User: The target is a DUF411 domain-containing protein from Hyphomicrobiales: MSVYKTPWCGCCEAWVEAMKDAGYAVTVQDLEDLTQIKKQAEVSPDLEGCHTAVLDGERQYVLEGHVPLDAIDKLLREEPDMRGIAAPGMPAGSLGMGDDSDAEYNVYAFTGSSADTPQLFYQAGRD

The starting antibody Fv, numbered sequentially along each chain, is: VH: EVKLEESGGGLVQPGGSMKLSCVASGFDLKYAEVNWVRQSPEKGLEWVAEIAFGSKKPVTYYAESVKGRFTISSDKSKRSVYLQMNNLRAEDTGIYFCSLNKNGEDYWGQGTLVTVSS VL: QAVVTQESALTTSPGETVTLTCRSSTGAVTNLHFANWVQEKPDHLFTGLIGGTSNRTPGVPARFSGSLIGDKAALTITGAQTDDEAIYFCALRYKGSWVFGGGTKLTVL

Here is the predicted structure of the unmutated complex.
């Protein structure tokens, strides 16, 4: 997993540590400007989080923002025909943002095309 | 309860030096961003310096107006952040606040007054 | 250097909803600007309200909310109270720096 973040983002580092604790091999690149990485990852402005990760496997997926482990597990299990998943912004209590299992927020799947509406993929804090 | 307490302000002549302290209680500095921000009647709120804590050595940033004169540092065992101010100018006069950001939460201290005057 | 612009003054009434905005001279405000909102009351009493665009600091009343609206960061007070009369500053994160707005004086009449 390659993670692109700014050098000053503490919540991004907390998310990276959670990925390592879950067993992912993580490579971090500190960049002061993430504009080009987010363009290459095809993340629309309304989906942007504070960091962008690229999960390499048989199929490459973008993980945008504070996506929870259960959403990543679902992504790898279902292998949808999508560019990736996003938790927009920095949802309170999300993974790396205090990690509250009761925090409610949505994770969206996206294609990278501006013509396609992002689809609800996972609802954190539900069941 | 998170509390930030600044200290070390006072009166100093131009060209002088001063060291400010910010003590954080009830809070772990890991993954936090601590900032010095000053307030003056002429400029309102002005960001001065930042120290960002992560899993590695802290990263520091400075406003252009203070680069080369001010140094931000920390002592993790005392949960303290410091601002060493050298070659002080009249325009450095103001109330200096420390602020702490972590998990999207934003905390401020009460401020310490710095007056740079002949 | 980037300039952060806020309304200089707004007036509202108790029970009304009011929205304060925060604009960047460099373009649209995004979540990577980590918009922060801070309340100032006399004498120089600062209280952090919102960090990271929308995260309410513990102890801050639920009537305060942060968001992105159009190209701006926004602070919304839903059901304003007379003790919400204060000066509200926003701050935006840029490459290696923070920039504060000039503050909005909110009057509640």
């Amino acid at each position: 997993m390659s993670v692109y973040k700014t050098p000053w983002c503490g919540c991004c580092e907390a998310w990276v540590e959670a990925m390592k604790d879950a067993g992912y091999a993580v490579t971090v690149q500190d960049l002061e400007d993430l504009t080009q990485i987010k363009k290459q990852a095809e993340v629309s402005p309304d989906l942007e989080g504070c960091h962008t990760a690229v999960l390499d496997g048989e199929r490459q997926y973008v993980l945008e923002g504070h996506v929870p482990l259960d959403a990543i597990d679902k992504l790898l299990r279902e292998e949808p025909d999508m560019r990736g998943i996003a938790a927009p912004g920095m949802p309170a209590g999300s993974l790396g943002m205090g990690d509250d299992s009761d925090a409610e927020y949505n994770v969206y799947a996206f294609t990278g095309s501006s013509a396609d509406t992002p689809q609800l993929f996972y609802q954190a804090g539900r069941d | 309860e998170v509390k930030l307490e600044e200290s070390g302000g006072g009166l100093v002549q131009p060209g002088g030096s001063m060291k400010l302290s910010c003590v954080a209680s009830g809070f772990d500095l890991k993954y936090a961003e601590v900032n010095w921000v000053r307030q003056s009647p002429e400029k309102g709120l002005e960001w001065v310096a930042e120290i960002a804590f992560g899993s590695k050595k802290p990263v520091t940033y400075y406003a252009e107006s203070v680069k080369g004169r001010f140094t931000i540092s920390s002592d993790k065992s005392k949960r303290s952040v410091y601002l060493q101010m050298n070659n002080l100018r009249a325009e450095d006069t103001g109330i200096y606040f420390c602020s702490l950001n972590k998990n999207g939460e934003d905390y401020w201290g009460q401020g310490t007054l710095v007056t740079v005057s002949s | 250097q980037a300039v952060v612009t806020q309304e200089s003054a707004l007036t509202t009434s108790p029970g009304e909803t009011v929205t304060l905005t925060c604009r960047s001279s460099t373009g649209a405000v995004t979540n990577l600007h980590f918009a922060n909102w801070v309340q100032e009351k006399p004498d120089h009493l600062f209280t952090g309200l919102i960090g990271g665009t929308s995260n309410r600091t513990p102890g801050v009343p639920a009537r305060f909310s942060g968001s992105l609206i159009g190209d701006k960061a926004a602070l919304t007070i839903t059901g304003a109270q007379t003790d919400d009369e204060a000066i509200y500053f926003c701050a935006l994160r840029y490459k290696g720096s923070w920039v504060f707005g000039g503050g909005t004086k909110l009057t509640v009449l």

Advisor: Every structure and every effect on binding discussed here is a computed prediction, not a measurement.

User: Heavy-chain Ser55 makes a backbone hydrogen bond to target Glu13, and light-chain Asn55 bonds to the backbone of target Met90 and Ala92. Do heavy-chain S55T and light-chain N55H together favour binding or disfavour it?

Advisor: They strongly disfavour it, by prediction. No reliable complex emerges. Bulkier side chains may disturb these bonds, but neither mutation can be blamed individually.

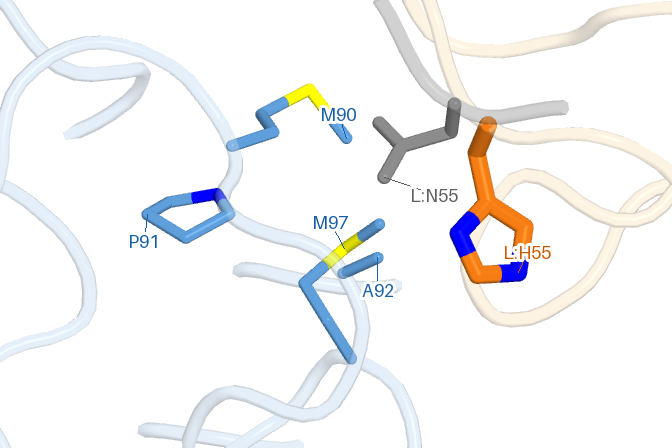
Light-chain N55H near target Met90 and Ala92, with the old side chain gray, the new one orange and target residues blue. In every panel, a dashed line is a polar contact in that particular model; some don't hold up in repeat predictions, and the text doesn't count them.

User: Heavy-chain Tyr31 lies against the target helix at Gly10, Glu13, Ala14 and Glu17, and light-chain Arg93 against target Trp8. Are heavy-chain Y31N and light-chain R93G bad news?

Advisor: Yes, very bad news for predicted binding. The variant has no dependable pose, perhaps because both mutations remove contact surface.

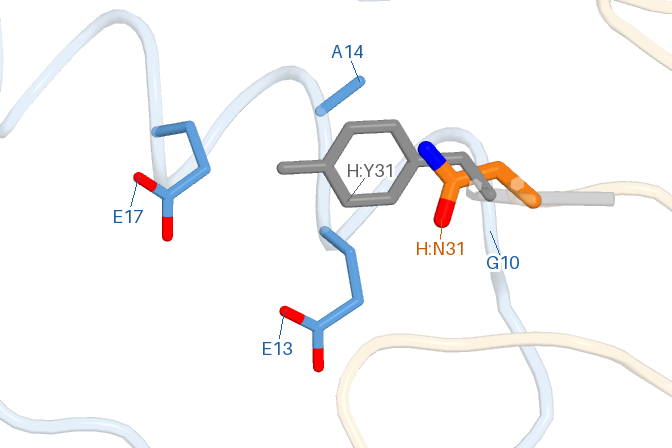
Heavy-chain Y31N beside target Gly10, Glu13, Ala14 and Glu17.

User: Next come heavy-chain Y31E, E33I and G54F with light-chain N31W. Heavy-chain Tyr31 covers the helix, Glu33 grazes target Trp8 to Gly10, and Gly54 grazes Glu13. Light-chain Asn31 bonds to target Glu48's backbone and touches Gly89. Is complex formation favoured or disfavoured?

Advisor: Heavily disfavoured in the prediction, with no settled pose. Glutamate facing an acidic helix could contribute, as could crowding by the new rings.

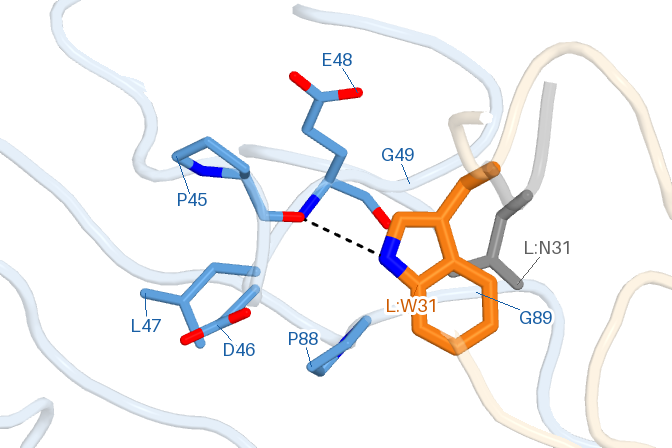
Light-chain N31W near target Glu48, Gly49 and Gly89.

User: Heavy-chain Asn103, in CDR-H3, rests on target Met97 and Gly98. True or false: N103G would outperform the parent.

Advisor: False, it is predicted to underperform badly, and its position on the target becomes uncertain. Glycine probably both removes a grip on this target loop and loosens CDR-H3.

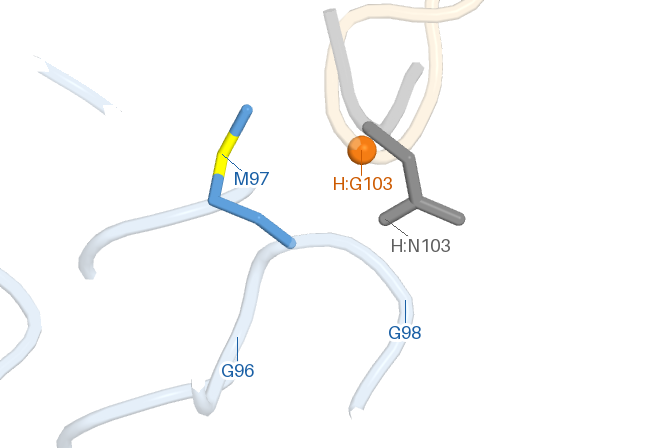
Heavy-chain N103G beside target Gly96, Met97 and Gly98.

User: Does heavy-chain Y31F, at the tyrosine covering the helix, favour binding or disfavour it?

Advisor: It favours predicted binding, and this variant becomes the parent. Phe31 keeps target Glu13, Ala14 and Glu17, though not Gly10. The ring seems sufficient to cover alanine and the glutamates' carbon stems, and lacks a hydroxyl that may be costly to bury.

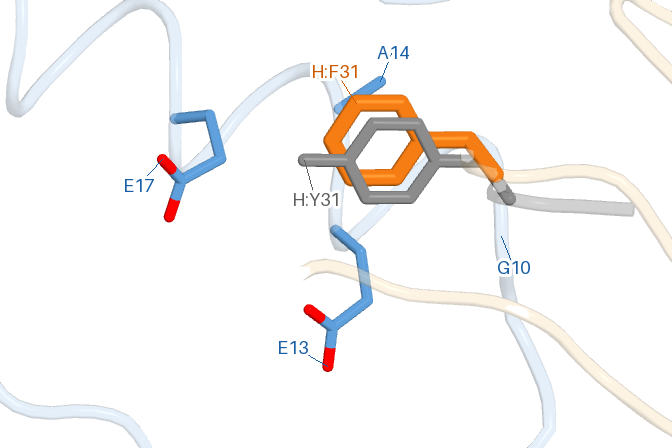
Heavy-chain Y31F beside target Gly10, Glu13, Ala14 and Glu17.

User: Heavy-chain Gly104 only brushes target Met97. Is G104S bad news?

Advisor: Yes, predicted binding is worse. Serine merely skims target Met90 and Met97. Heavy-chain Phe31 gains Gly10, but Asn103 loses Gly98, while light-chain Phe34 loses Cys9 and Asn55 its bond to Ala92. Even a small side chain here may displace its neighbours.

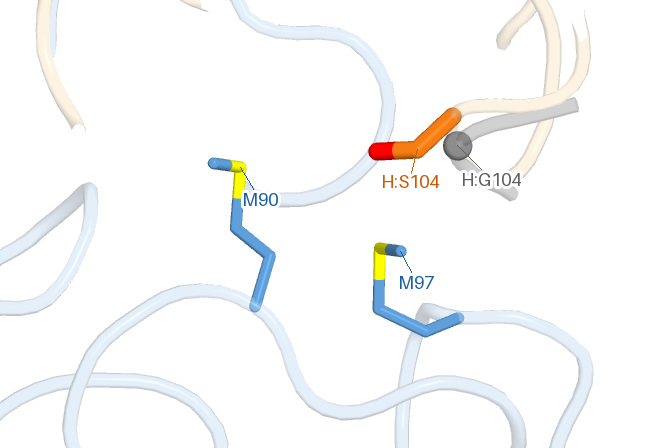
Heavy-chain G104S near target Met90 and Met97.

User: Light-chain Lys95 contacts target Trp8 and Glu32. Is complex formation favoured or disfavoured by K95H?

Advisor: Disfavoured, as modelled. Histidine hardly reaches target Trp8, Glu32 or Asp33, and heavy-chain Asn103 loses Gly98. Lysine's length and positive charge probably suit this acidic patch better.

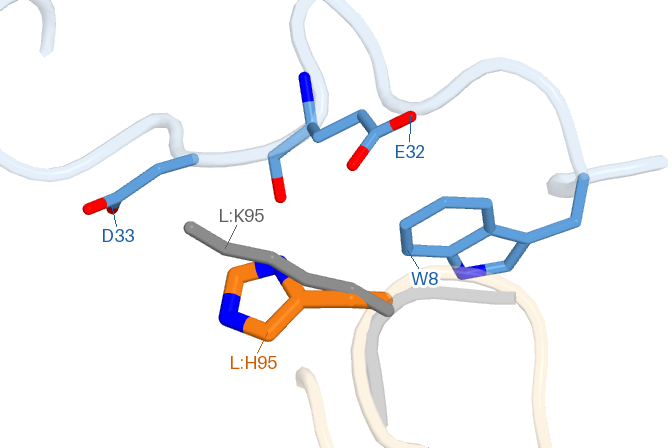
Light-chain K95H near target Trp8, Glu32 and Asp33.

User: True or false: light-chain R93G alone, removing the arginine against target Trp8, would outperform the parent.

Advisor: False, it is expected to fall far behind, with no credible pose. Arginine's long stem and flat, charged tip suit a tryptophan ring, and losing them could also explain the earlier pairing with heavy-chain Y31N.

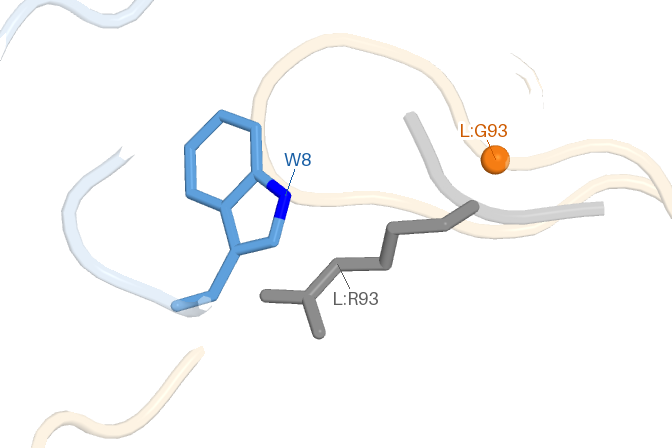
Light-chain R93G beside target Trp8.

User: Consider heavy-chain A52S with light-chain N31H, F34Y and Y94F. Heavy-chain Ala52 has no lasting contact. Light-chain Asn31 meets target Glu48 and Gly89, Phe34 sits on Cys9, Cys50 and Met90, and Tyr94 brushes Trp8. Does the set favour binding or disfavour it?

Advisor: It favours it in the prediction and becomes the parent. Heavy-chain Ser52 skims target Pro7 and Trp8. Light-chain Tyr34 and Phe94 keep their predecessors' contacts, His31 keeps Gly89 without the Glu48 bond, and Leu32 loses target Leu34. These contacts do not explain the gain.

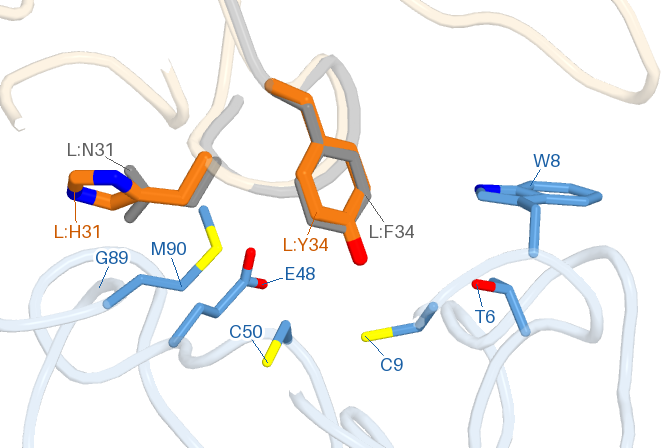
Light-chain F34Y and N31H near target Cys9, Glu48, Cys50, Gly89 and Met90.

User: Heavy-chain Ser52, Gly54 and Val59 lightly touch the target around Pro7, Trp8 and Glu13, while light-chain Asn55 bonds to Met90's backbone and contacts Ala92. Are heavy-chain S52H, G54S and V59N with light-chain N55K bad news?

Advisor: No, neither good nor bad by prediction, so the parent stays. Heavy-chain His52 bonds to target Glu13 and Pro7's backbone and leans on Trp8, while Ser54 and Asn59 remain marginal. Light-chain Lys55 keeps Ala92 but bonds to Met97's backbone instead. Heavy-chain Asn103 loses a bond to Gly98, so gains and losses may cancel.

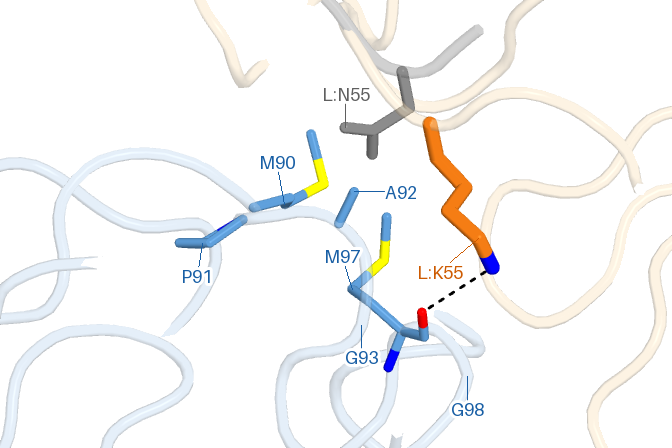
Light-chain N55K near target Met90, Ala92 and Met97.

User: Heavy-chain Phe31 lies on the helix, and light-chain Gly96 grazes target Trp8. Is complex formation favoured or disfavoured by heavy-chain F31M with light-chain G96R?

Advisor: Neither; predicted formation is about the same, and the parent stays. Heavy-chain Met31 covers the same patch plus Gly10, suggesting another large nonpolar residue can serve. Light-chain Arg96 forms a salt bridge with target Glu32, without net benefit to the pair.

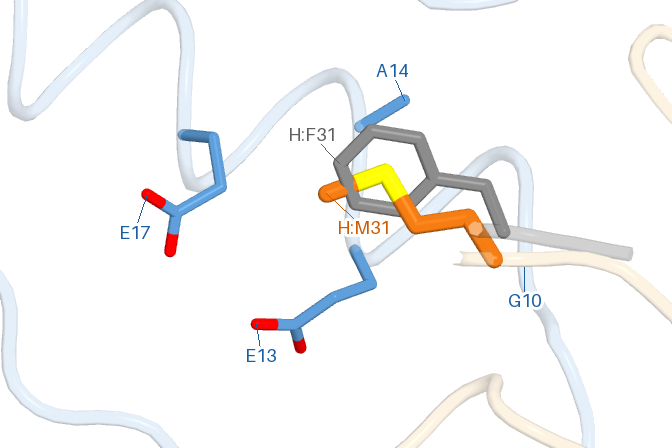
Heavy-chain F31M beside target Gly10, Glu13, Ala14 and Glu17.

User: Light-chain Gly52 brushes target Met90, and Gly96 brushes Trp8. True or false: light-chain G52S with G96L would outperform the parent.

Advisor: True, it is predicted to, and it becomes the parent. Light-chain Ser52 now presses on target Met90, and Leu96 on Glu32. Heavy-chain Val59 and light-chain Tyr34 gain Trp8, and light-chain Leu32 gains Lys38. Filling gaps plausibly tightens the fit, though the credit cannot be divided.

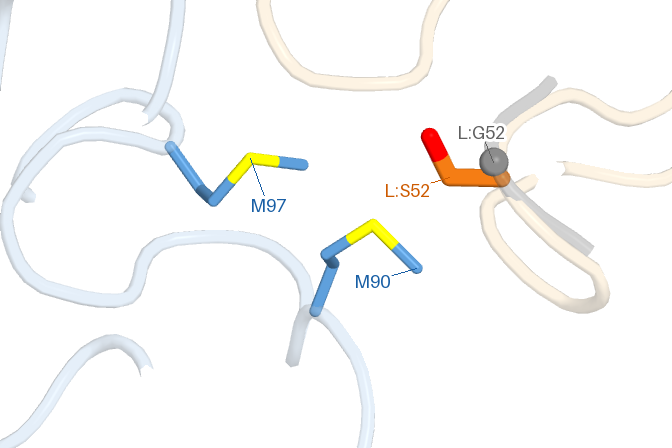
Light-chain G52S near target Met90 and Met97.

User: Light-chain Tyr34 now contacts target Trp8, Cys50 and Met90. Does reverting it, Y34F, favour binding or disfavour it?

Advisor: It disfavours modelled binding. Phe34 exchanges Trp8 for Cys9. Light-chain Leu32 gains target Leu34, and Lys95 gains Trp8 and a salt bridge to Glu32. However, heavy-chain Glu33 and Ser52 lose their bonds to the backbone of Gly10 and Trp8, and Phe31 loses Gly10. The hydroxyl may help seat this target loop between the chains.

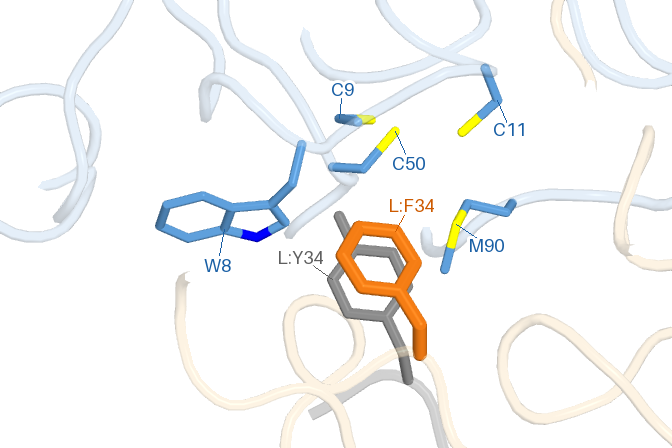
Light-chain Y34F near target Trp8, Cys9, Cys50 and Met90.

User: Heavy-chain Glu33 and Val59 and light-chain Arg93 all contact target Trp8, with Glu33 also bonding to Gly10. Light-chain Leu32 touches Lys38. Are heavy-chain E33H and V59T with light-chain L32F and R93S bad news?

Advisor: Yes, very bad news in the prediction, which finds no trustworthy pose. Much of Trp8's surroundings changes at once, and losing Arg93 might suffice.

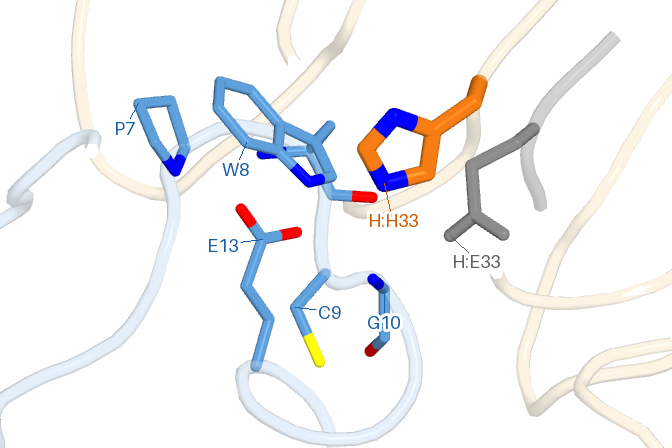
Heavy-chain E33H near target Trp8, Gly10 and Glu13.

User: Heavy-chain Lys30 grazes target Glu17. Light-chain Tyr34 meets Trp8, Cys50 and Met90, Asn55 holds Met90 and Ala92, and Leu96 touches Glu32. Is complex formation favoured or disfavoured by heavy-chain K30R with light-chain Y34F, N55Y and L96Q?

Advisor: Strongly disfavoured, by prediction, with no clear pose. Y34F alone costs less, so the others probably add harm, possibly through a ring fitting poorly at light-chain 55.

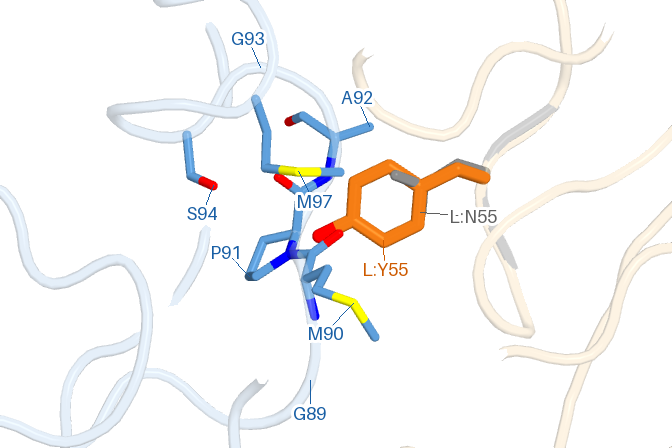
Light-chain N55Y near target Met90, Ala92 and Met97, with the variant overlaid on the parent's pose.

User: Heavy-chain Ser55 now only skims target Pro7. True or false: S55F would outperform the parent.

Advisor: False, it is predicted to do far worse. Phe55 lands on target Glu13, Val16 and Glu17, but the binder shifts. Heavy-chain Glu33 and Ser52 lose their bonds to the target backbone, and Phe31 loses Gly10. The ring apparently makes its contacts at the expense of better ones.

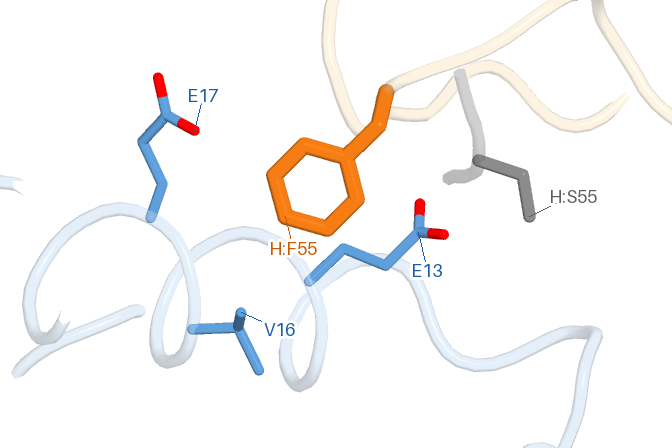
Heavy-chain S55F beside target Glu13, Val16 and Glu17, with the parent overlaid on the variant's pose.

User: Heavy-chain Phe31 covers the helix and Ser52 bonds to target Trp8's backbone, while light-chain Tyr34 and Arg93 flank Trp8. Do heavy-chain F31N and S52A with light-chain Y34F and R93Q favour binding or disfavour it?

Advisor: They sharply disfavour predicted binding, leaving no reliable pose. The helix and Trp8 probably both lose support, but the individual effects are inseparable.

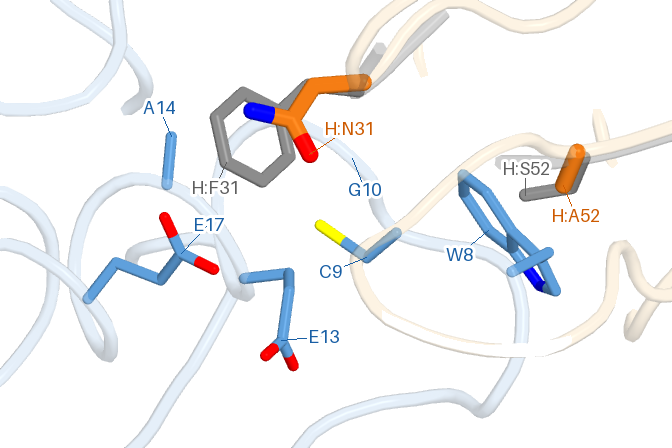
Heavy-chain F31N and S52A near target Trp8, Gly10, Glu13 and Glu17, with the variant overlaid on the parent's pose.

User: Which design is best overall?

Advisor: The one carrying heavy-chain Y31F and A52S with light-chain N31H, F34Y, G52S, Y94F and G96L. It is predicted to bind far better than the start, with a confidently modelled interface: VH: EVKLEESGGGLVQPGGSMKLSCVASGFDLKFAEVNWVRQSPEKGLEWVAEISFGSKKPVTYYAESVKGRFTISSDKSKRSVYLQMNNLRAEDTGIYFCSLNKNGEDYWGQGTLVTVSS VL: QAVVTQESALTTSPGETVTLTCRSSTGAVTHLHYANWVQEKPDHLFTGLIGSTSNRTPGVPARFSGSLIGDKAALTITGAQTDDEAIYFCALRFKLSWVFGGGTKLTVL

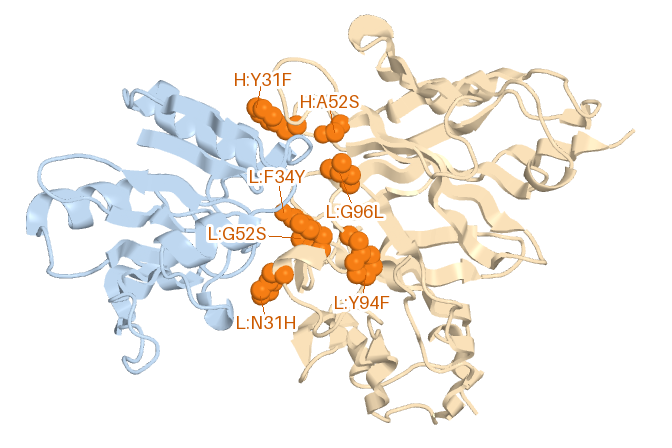
The whole final complex, with the target pale blue, the binder pale orange and side chains that differ from the start as orange spheres.

User: What does this target want from a binder?

Advisor: The predictions favour enclosing target Trp8 with light-chain Arg93 and Tyr34 and heavy-chain Glu33, Ser52, Val59 and Tyr61, with Glu33 and Ser52 also bonding to the target backbone. The helix prefers a large nonpolar residue at heavy-chain 31. The Met90 to Gly98 loop suits compact polar residues: heavy-chain Asn103 and light-chain Ser52 and Asn55. Acidic Glu32 and Asp33 suit long, positive light-chain Lys95, with Leu96 alongside.

They argue against trimming light-chain Arg93 or heavy-chain Asn103, removing light-chain Tyr34's hydroxyl, enlarging heavy-chain Gly104 or putting a bulky ring at heavy-chain 55. New contacts appear to pay only when the existing hold on Trp8 and the target backbone survives.